# Tuning a minibinder against the Ljunganvirus 1 SF3 helicase domain

A phenylalanine at the start of an exposed β-strand marked this site on the SF3 helicase domain of the Ljunganvirus 1 genome polyprotein. A 64-residue minibinder paired its second strand with that edge and laid its second helix over the neighbouring hydrophobic surface. All structures and binding effects here were computed rather than measured, so they may be mistaken.

Target: YSEMMRVNVRVPANTDLTRLEPIGIWVSSEPGQGKSFFTHMLSTCLLKSCNLEGIYTNPTGSEFMDGYIGQDIHIIDDAGQNREEKDLALLCQCISSVPFTVPMADLTEKGTFYTSKIVIATTNKFDFTSMVLTDPAALERRFPFHLRIRAVASYSRNNKLD

Starting binder: MREVEIVVALKLNDDDDGPPFVVTLRYRRPLSPASLSRLTADDGEVSMGDLVDVIVEQFREQRR

Structure prediction before any mutation:
């Protein structure tokens, strides 16, 4: 009986289990409305306001994240634009509490953990049901902020004459 | 989700205004009085910094 009491049954504290889930921001617009410019200005302001460093933007059409070094803001441009579910799966991996290493083509970069704190996904789609075939709720919960934008063509003449 | 429409002005250079954006902001939690004040200027025009401050406040509330 005393030998059974020598077995260490303590579970380590949360030192190796999870990470904080990044904050998801969804940005949508029709094409040609300045979405990329708006997104980069938003990101710059977020870095300053949150005292964060680094912006990583996924290469267009690539499933690999070469050049990722743990930048605090991660931009995923044109999310859900292709017919393949890989883009959405990566997005759901990024915005979770489960640790993962980012996909790299270069062997010298393999093994890099994902540590970004803010994810900004951009798209030309206005709602999740037009993008996601299997589980729109899973994607929607990851993005508690949605920004739908359009540029104002005649702003200075119409708005300031009053 | 809740929703508000605002006009966000960007100051691109010294005194030159860039084109503004109409932004429909959807969010889950009610905005604080301070955040509401940031978004309800007389002409509905806010800065990118004001928009960011509203977003950051909501994230800090969610992480409690």
């Amino acid at each position: 009986y005393s030998e059974m009491m020598r077995v260490n049954v303590r579970v380590p504290a949360n030192t190796d289990l999870t990470r904080l889930e990044p904050i998801g921001i969804w940005v949508s617009s029709e094409p040609g409305q300045g979405k990329s410019f708006f997104t980069h200005m938003l990101s710059t302001c977020l870095l300053k306001s949150c005292n964060l460093e680094g912006i990583y933007t996924n290469p267009t059409g690539s499933e690999f994240m070469d050049g990722y070094i743990g930048q605090d803001i991660h931009i995923i441009d044109d999310a859900g634009q292709n017919r393949e579910e890989k883009d959405l799966a990566l997005l759901c991996q990024c915005i979770s509490s489960v640790p993962f290493t980012v996909p790299m083509a270069d062997l010298t970069e393999k093994g890099t953990f994902y540590t970004s704190k803010i994810v900004i996904a951009t798209t030309n789609k206005f709602d999740f049901t037009s993008m996601v075939l299997t589980d729109p709720a899973a994607l929607e919960r990851r993005f508690p902020f949605h920004l739908r934008i359009r540029a104002v063509a005649s702003y200075s003449r119409n708005n300031k004459l009053d | 989700m809740r929703e508000v429409e605002i006009v966000v002005a960007l100051k691109l250079n010294d005194d030159d205004d860039g084109p503004p954006f109409v932004v429909t902001l959807r969010y889950r939690r009610p905005l604080s009085p301070a955040s509401l004040s940031r978004l309800t200027a007389d002409d509905g025009e806010v800065s990118m910094g004001d928009l960011v401050d509203v977003i950051v406040e909501q994230f800090r509330e969610q992480r409690r």

Each mutant was built on the incumbent, the best design up to that point, and compared with it.

## The helix face and the paired strand

The first mutant was Val52Phe/Arg63Met. Binder Val52, on the second helix, had rested against target Cys45 and Leu46, while Arg63 in the tail grazed target Leu20. The pair reduced predicted target engagement relative to the starting design. Phe52 reached target Phe38, Met41, Leu42 and Cys45, and Met63 met target Leu20 and Lys117. Binder Met48 already covered the ring's new patch, so crowding was plausible, though neither change was isolated.

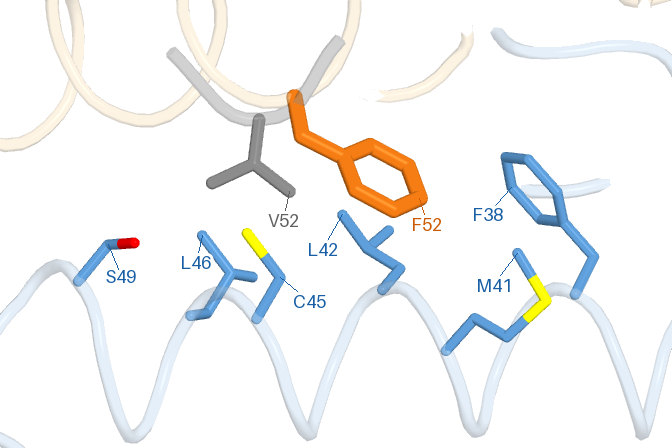
Val52Phe, with the old side chain gray and the new one orange, beside target Phe38, Met41, Leu42, Cys45 and Leu46 in blue. These views use one predicted model apiece and draw its polar contacts as dashes; the text counts only contacts that most of the models share.

Leu25Ile altered a residue of the paired strand that lay against target Leu147. The computed call was no real difference, and the incumbent stayed. Binder Ile25 kept Leu147 and added target Phe145, while binder Ile55 lost its contact with that ring, perhaps an even trade.

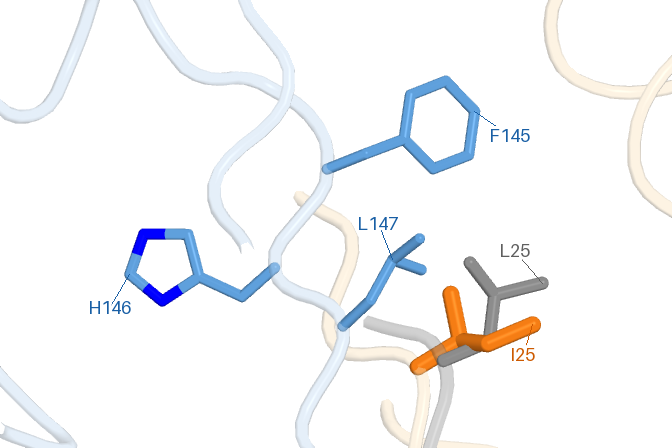
Leu25Ile beside target Phe145, His146 and Leu147.

Val23Tyr, on the same strand, replaced a valine tucked among target Phe38, Leu147 and Ile149. Carrying it, the binder formed a weaker modelled interaction than the incumbent. Tyr23 retained Leu147 and Ile149, but both it and binder Phe21 lost Phe38. The ring was probably too large for the space between the target's strand and helix.

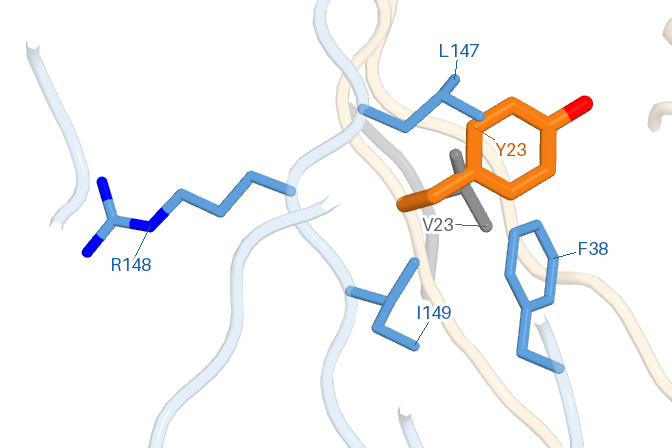
Val23Tyr with target Phe38, Leu147, Arg148 and Ile149.

## The two ends of the strand pairing

Val8Arg/Pro20Ala involved two binder strands. Val8, on the first, had no lasting target contact; Pro20, on the second, made a backbone hydrogen bond with target Val152 and leaned on Val152 and Tyr155. The prediction was a better binder, and this became the incumbent. Arg8 only brushed target Leu161, and Ala20 kept the hydrogen bond and Tyr155. Binder Ala9 and Lys11 also reached Tyr155, and binder Asp17 gained a backbone hydrogen bond to target Ser154. This end of the sheet may have settled closer, through either change or both.

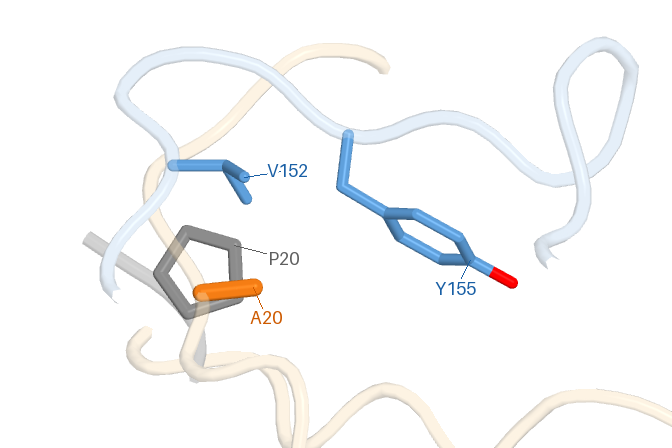
Pro20Ala beside target Val152 and Tyr155.

Tyr27Val, at the other end of the paired strand, removed a ring that touched target Pro144 and Phe145. Per the model, affinity rose slightly, and the change was carried forward. Val27 touched only Phe145. Valine's preference for β-strands may have outweighed the lost contact.

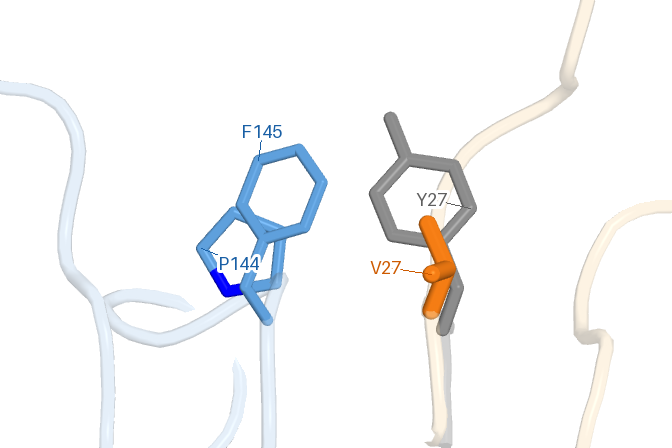
Tyr27Val beside target Pro144 and Phe145.

Ala20Pro/Glu45Ile restored the proline and altered the binder's third strand. Ala20 had bonded to the backbone of target Val152, Glu45 had formed a salt bridge with target Arg157, and both touched target Tyr155. Predicted engagement was comparable to the incumbent's, so neither change was kept. Pro20 held only the backbone bond, and Ile45 made no consistent contact. New packing elsewhere, including binder Leu10 on target Phe38, may have offset the losses.

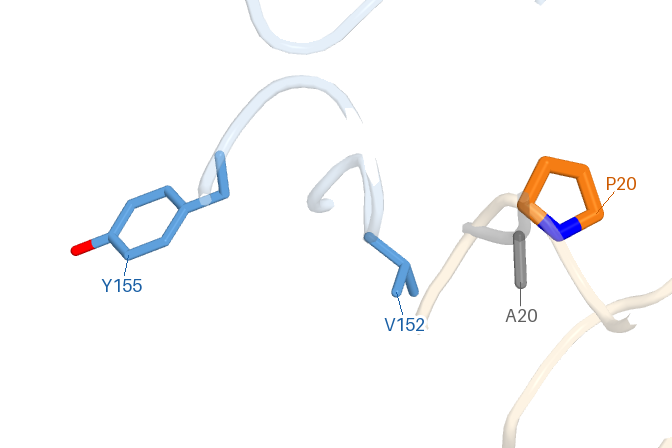
Ala20Pro with target Val152 and Tyr155.

Arg8Gln neutralized the first-strand arginine that skimmed target Leu161. The computed call was probably worse, and Arg8 stayed. Gln8 had no regular partner, and binder Ala9 and Lys11 came away from target Tyr155. This hinted that arginine had contributed to the earlier gain, although its faint direct contact did not explain how.

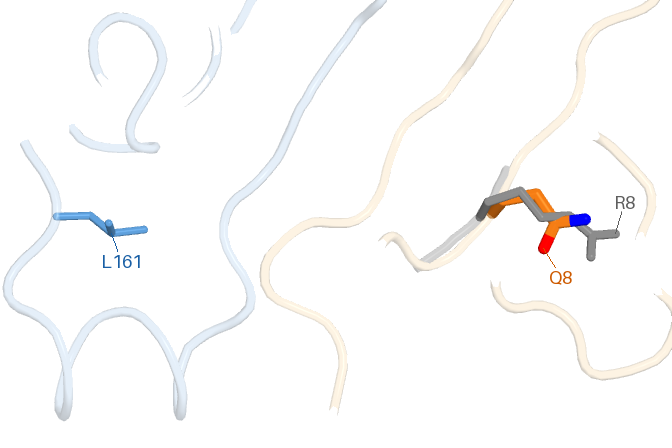
Arg8Gln near target Leu161.

## The aromatic pocket and the helix rim

Phe21Lys/Val52Trp changed both the paired strand and the helix. Binder Phe21 had filled a pocket lined by target Gly34, Phe37, Phe38, Met41, Ile149 and Ala151, while Val52 touched target Cys45 and Leu46. With these changes, the predicted interaction was far weaker than the incumbent's, and the binder shifted on the target. Lys21 hydrogen-bonded to target Gln33 and kept only Ile149 from the pocket. Trp52 occupied the patch that Phe52 had. A charge at a greasy pocket and extra bulk on the helix could each have hurt.

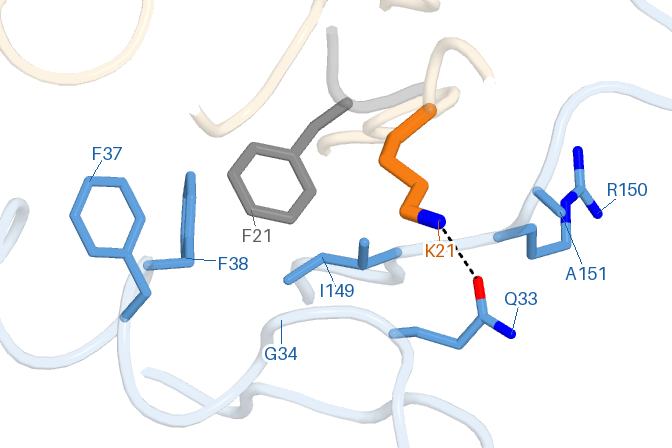
Phe21Lys among target Gln33, Gly34, Phe37, Phe38, Ile149 and Ala151.

Gln62Ile, at the end of the binder helix, removed a hydrogen bond to the backbone of target Glu21. The prediction was essentially no change in binding, and Gln62 remained. Ile62 lay against target Ile23, apparently exchanging a polar contact for a hydrophobic one of similar worth.

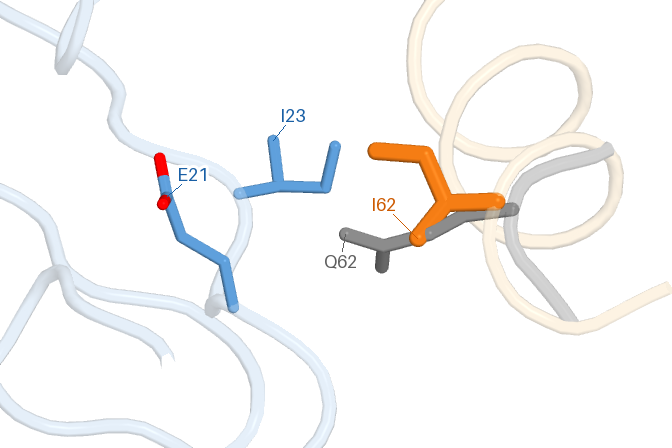
Gln62Ile beside target Glu21 and Ile23.

Phe21Tyr/Arg26Ser altered the binder's pocket-filling ring and a strand arginine that bonded to target His146 both backbone to backbone and through a further hydrogen bond. Per the model, affinity was about the same, and the pair was not adopted. Tyr21 preserved the pocket contacts and added a hydrogen bond to the backbone of target Gly34; Ser26 kept just the backbone pairing. Retaining both the ring and the strand register probably explained the tolerance.

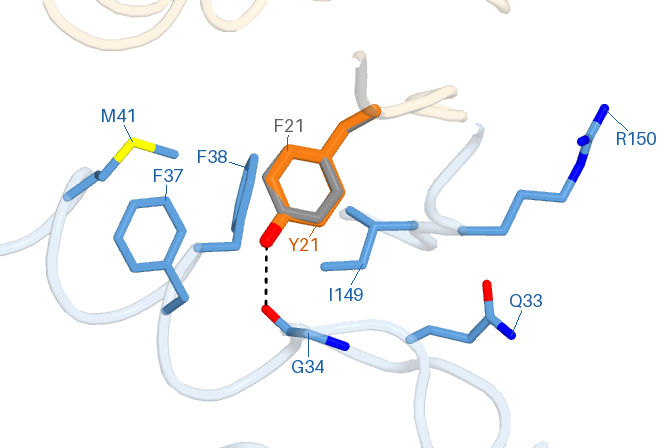
Phe21Tyr among target Gly34, Phe37, Phe38, Met41 and Ile149.

Val56Gln put a polar side chain where the binder helix met target Cys50. Modelled engagement was comparable to that of the incumbent, which stood. Gln56 still touched Cys50 and hydrogen-bonded to target Ser49. Such bonds compete with water, which may be why they brought no net gain.

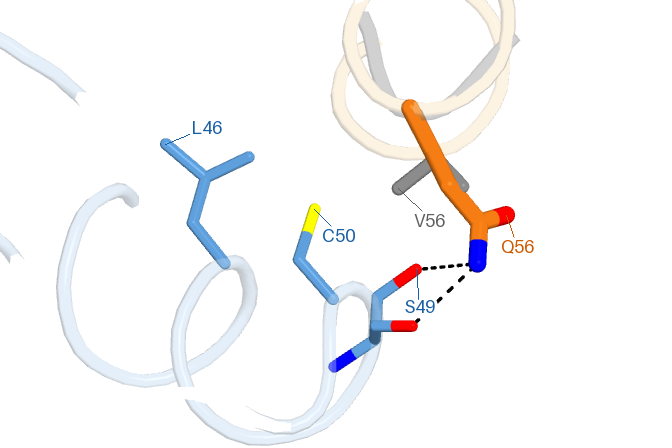
Val56Gln with target Leu46, Ser49 and Cys50.

Gln62Ala trimmed the binder glutamine that bonded to the backbone of target Glu21. The predicted call was no appreciable difference, and the change was dropped. Ala62 only grazed target Leu20 and Ile23. With glutamine, isoleucine and alanine faring alike, this position seemed to contribute little.

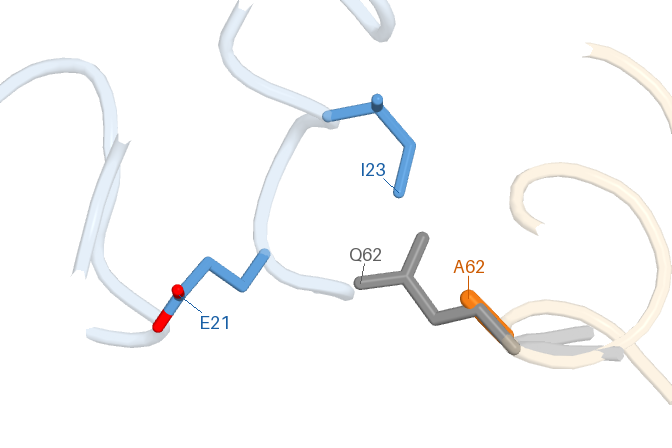
Gln62Ala beside target Glu21 and Ile23.

## The loops and the strand beside target Phe145

Asp17Pro/Leu25Ile combined a loop change with the earlier strand change. Binder Asp17 had made a backbone hydrogen bond to target Ser154, and Leu25 sat on target Leu147. The outcome was a better predicted binder and a new incumbent. Pro17 had no persistent target contact, and binder Ile25 stayed on Leu147. Binder Val23 and Leu51 joined it there, and binder Leu10 reached target Phe38. Proline may have stiffened the loop, but since Leu25Ile had been neutral alone only in a different background, the credit could not be divided.

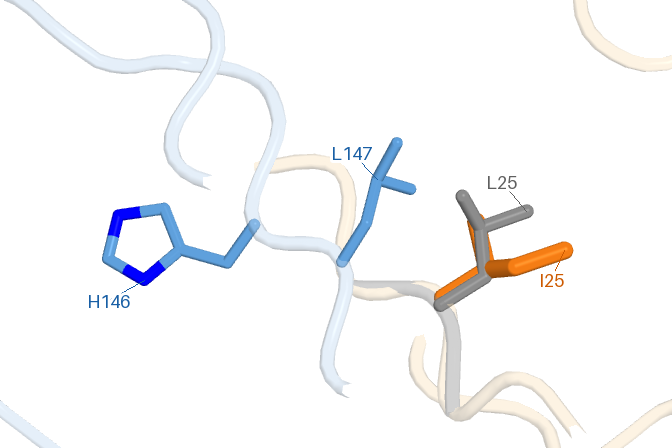
Leu25Ile with target His146 and Leu147.

Val27Phe/Arg63Val replaced the strand valine on target Phe145 and the tail arginine, which by then lay along target Lys117. Carrying both, the binder was expected to interact far more weakly than the incumbent. Phe27 still touched Phe145, but binder Val54 lost that contact. Val63 barely reached target Leu20, and binder Phe59 lost target Ile118. The ring may have displaced the helix, and the shorter tail residue may have loosened it too.

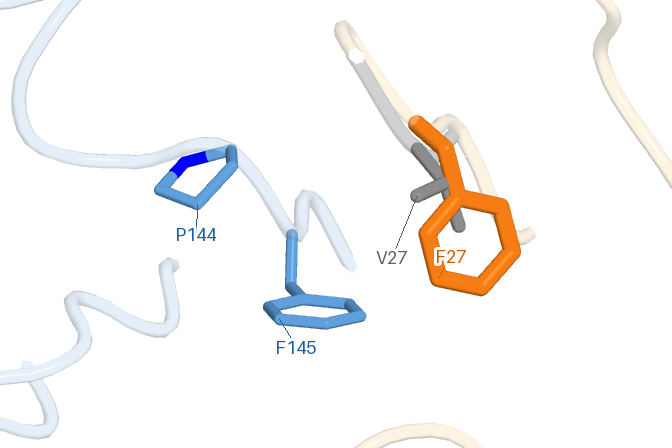
Val27Phe beside target Pro144 and Phe145.

Val27Tyr changed only the valine on target Phe145, restoring the starting residue. Per the model, it lowered affinity, so Val27 stayed. Tyr27 touched target Pro144 as well as Phe145, and no contacts were lost, so contacts alone did not explain the drop. Still, the swap had favored valine in both directions, consistent with a preference for a compact, β-branched residue.

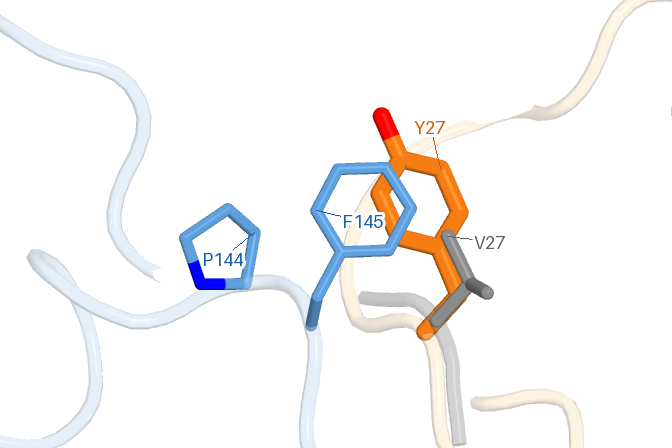
Val27Tyr with target Pro144 and Phe145.

## The whole interface

The best design overall carried Val8Arg/Asp17Pro/Pro20Ala/Leu25Ile/Tyr27Val. It was predicted to bind far better than the start, with a confidently modelled interface.

Final binder: MREVEIVRALKLNDDDPGPAFVVTIRVRRPLSPASLSRLTADDGEVSMGDLVDVIVEQFREQRR

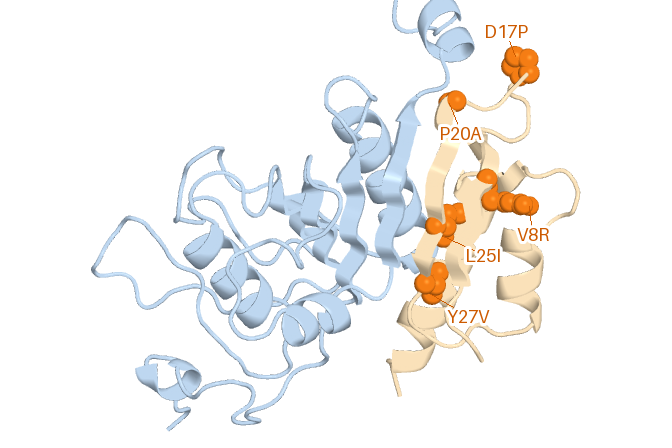
The final complex, with the target pale blue, the binder pale orange and the side chains that differ from the start as orange spheres.

The predictions favored a binder that extended the target's sheet, with binder residues 20, 22, 24, 26 and 28 bonding backbone to backbone with target Val152, Arg150, Arg148, His146 and Pro144. Between them, they favored an aromatic ring at binder position 21, beside target Phe37 and Phe38, and compact aliphatic residues at 23, 25 and 27, along target Ile149, Leu147 and Phe145. A hydrophobic helix face of binder Met48, Val52, Ile55 and Phe59 covered the adjoining surface. Arginine was probably preferable to glutamine at binder position 8, while Pro17 and Ala20 were supported only as members of pairs.

The models disfavored tyrosine at binder positions 23 and 27. Large aromatics at 52, lysine at 21, phenylalanine at 27 and loss of Arg63 also looked risky, though they appeared only in double mutants. Adding hydrogen bonds at binder position 56 or removing one at 62 made little predicted difference.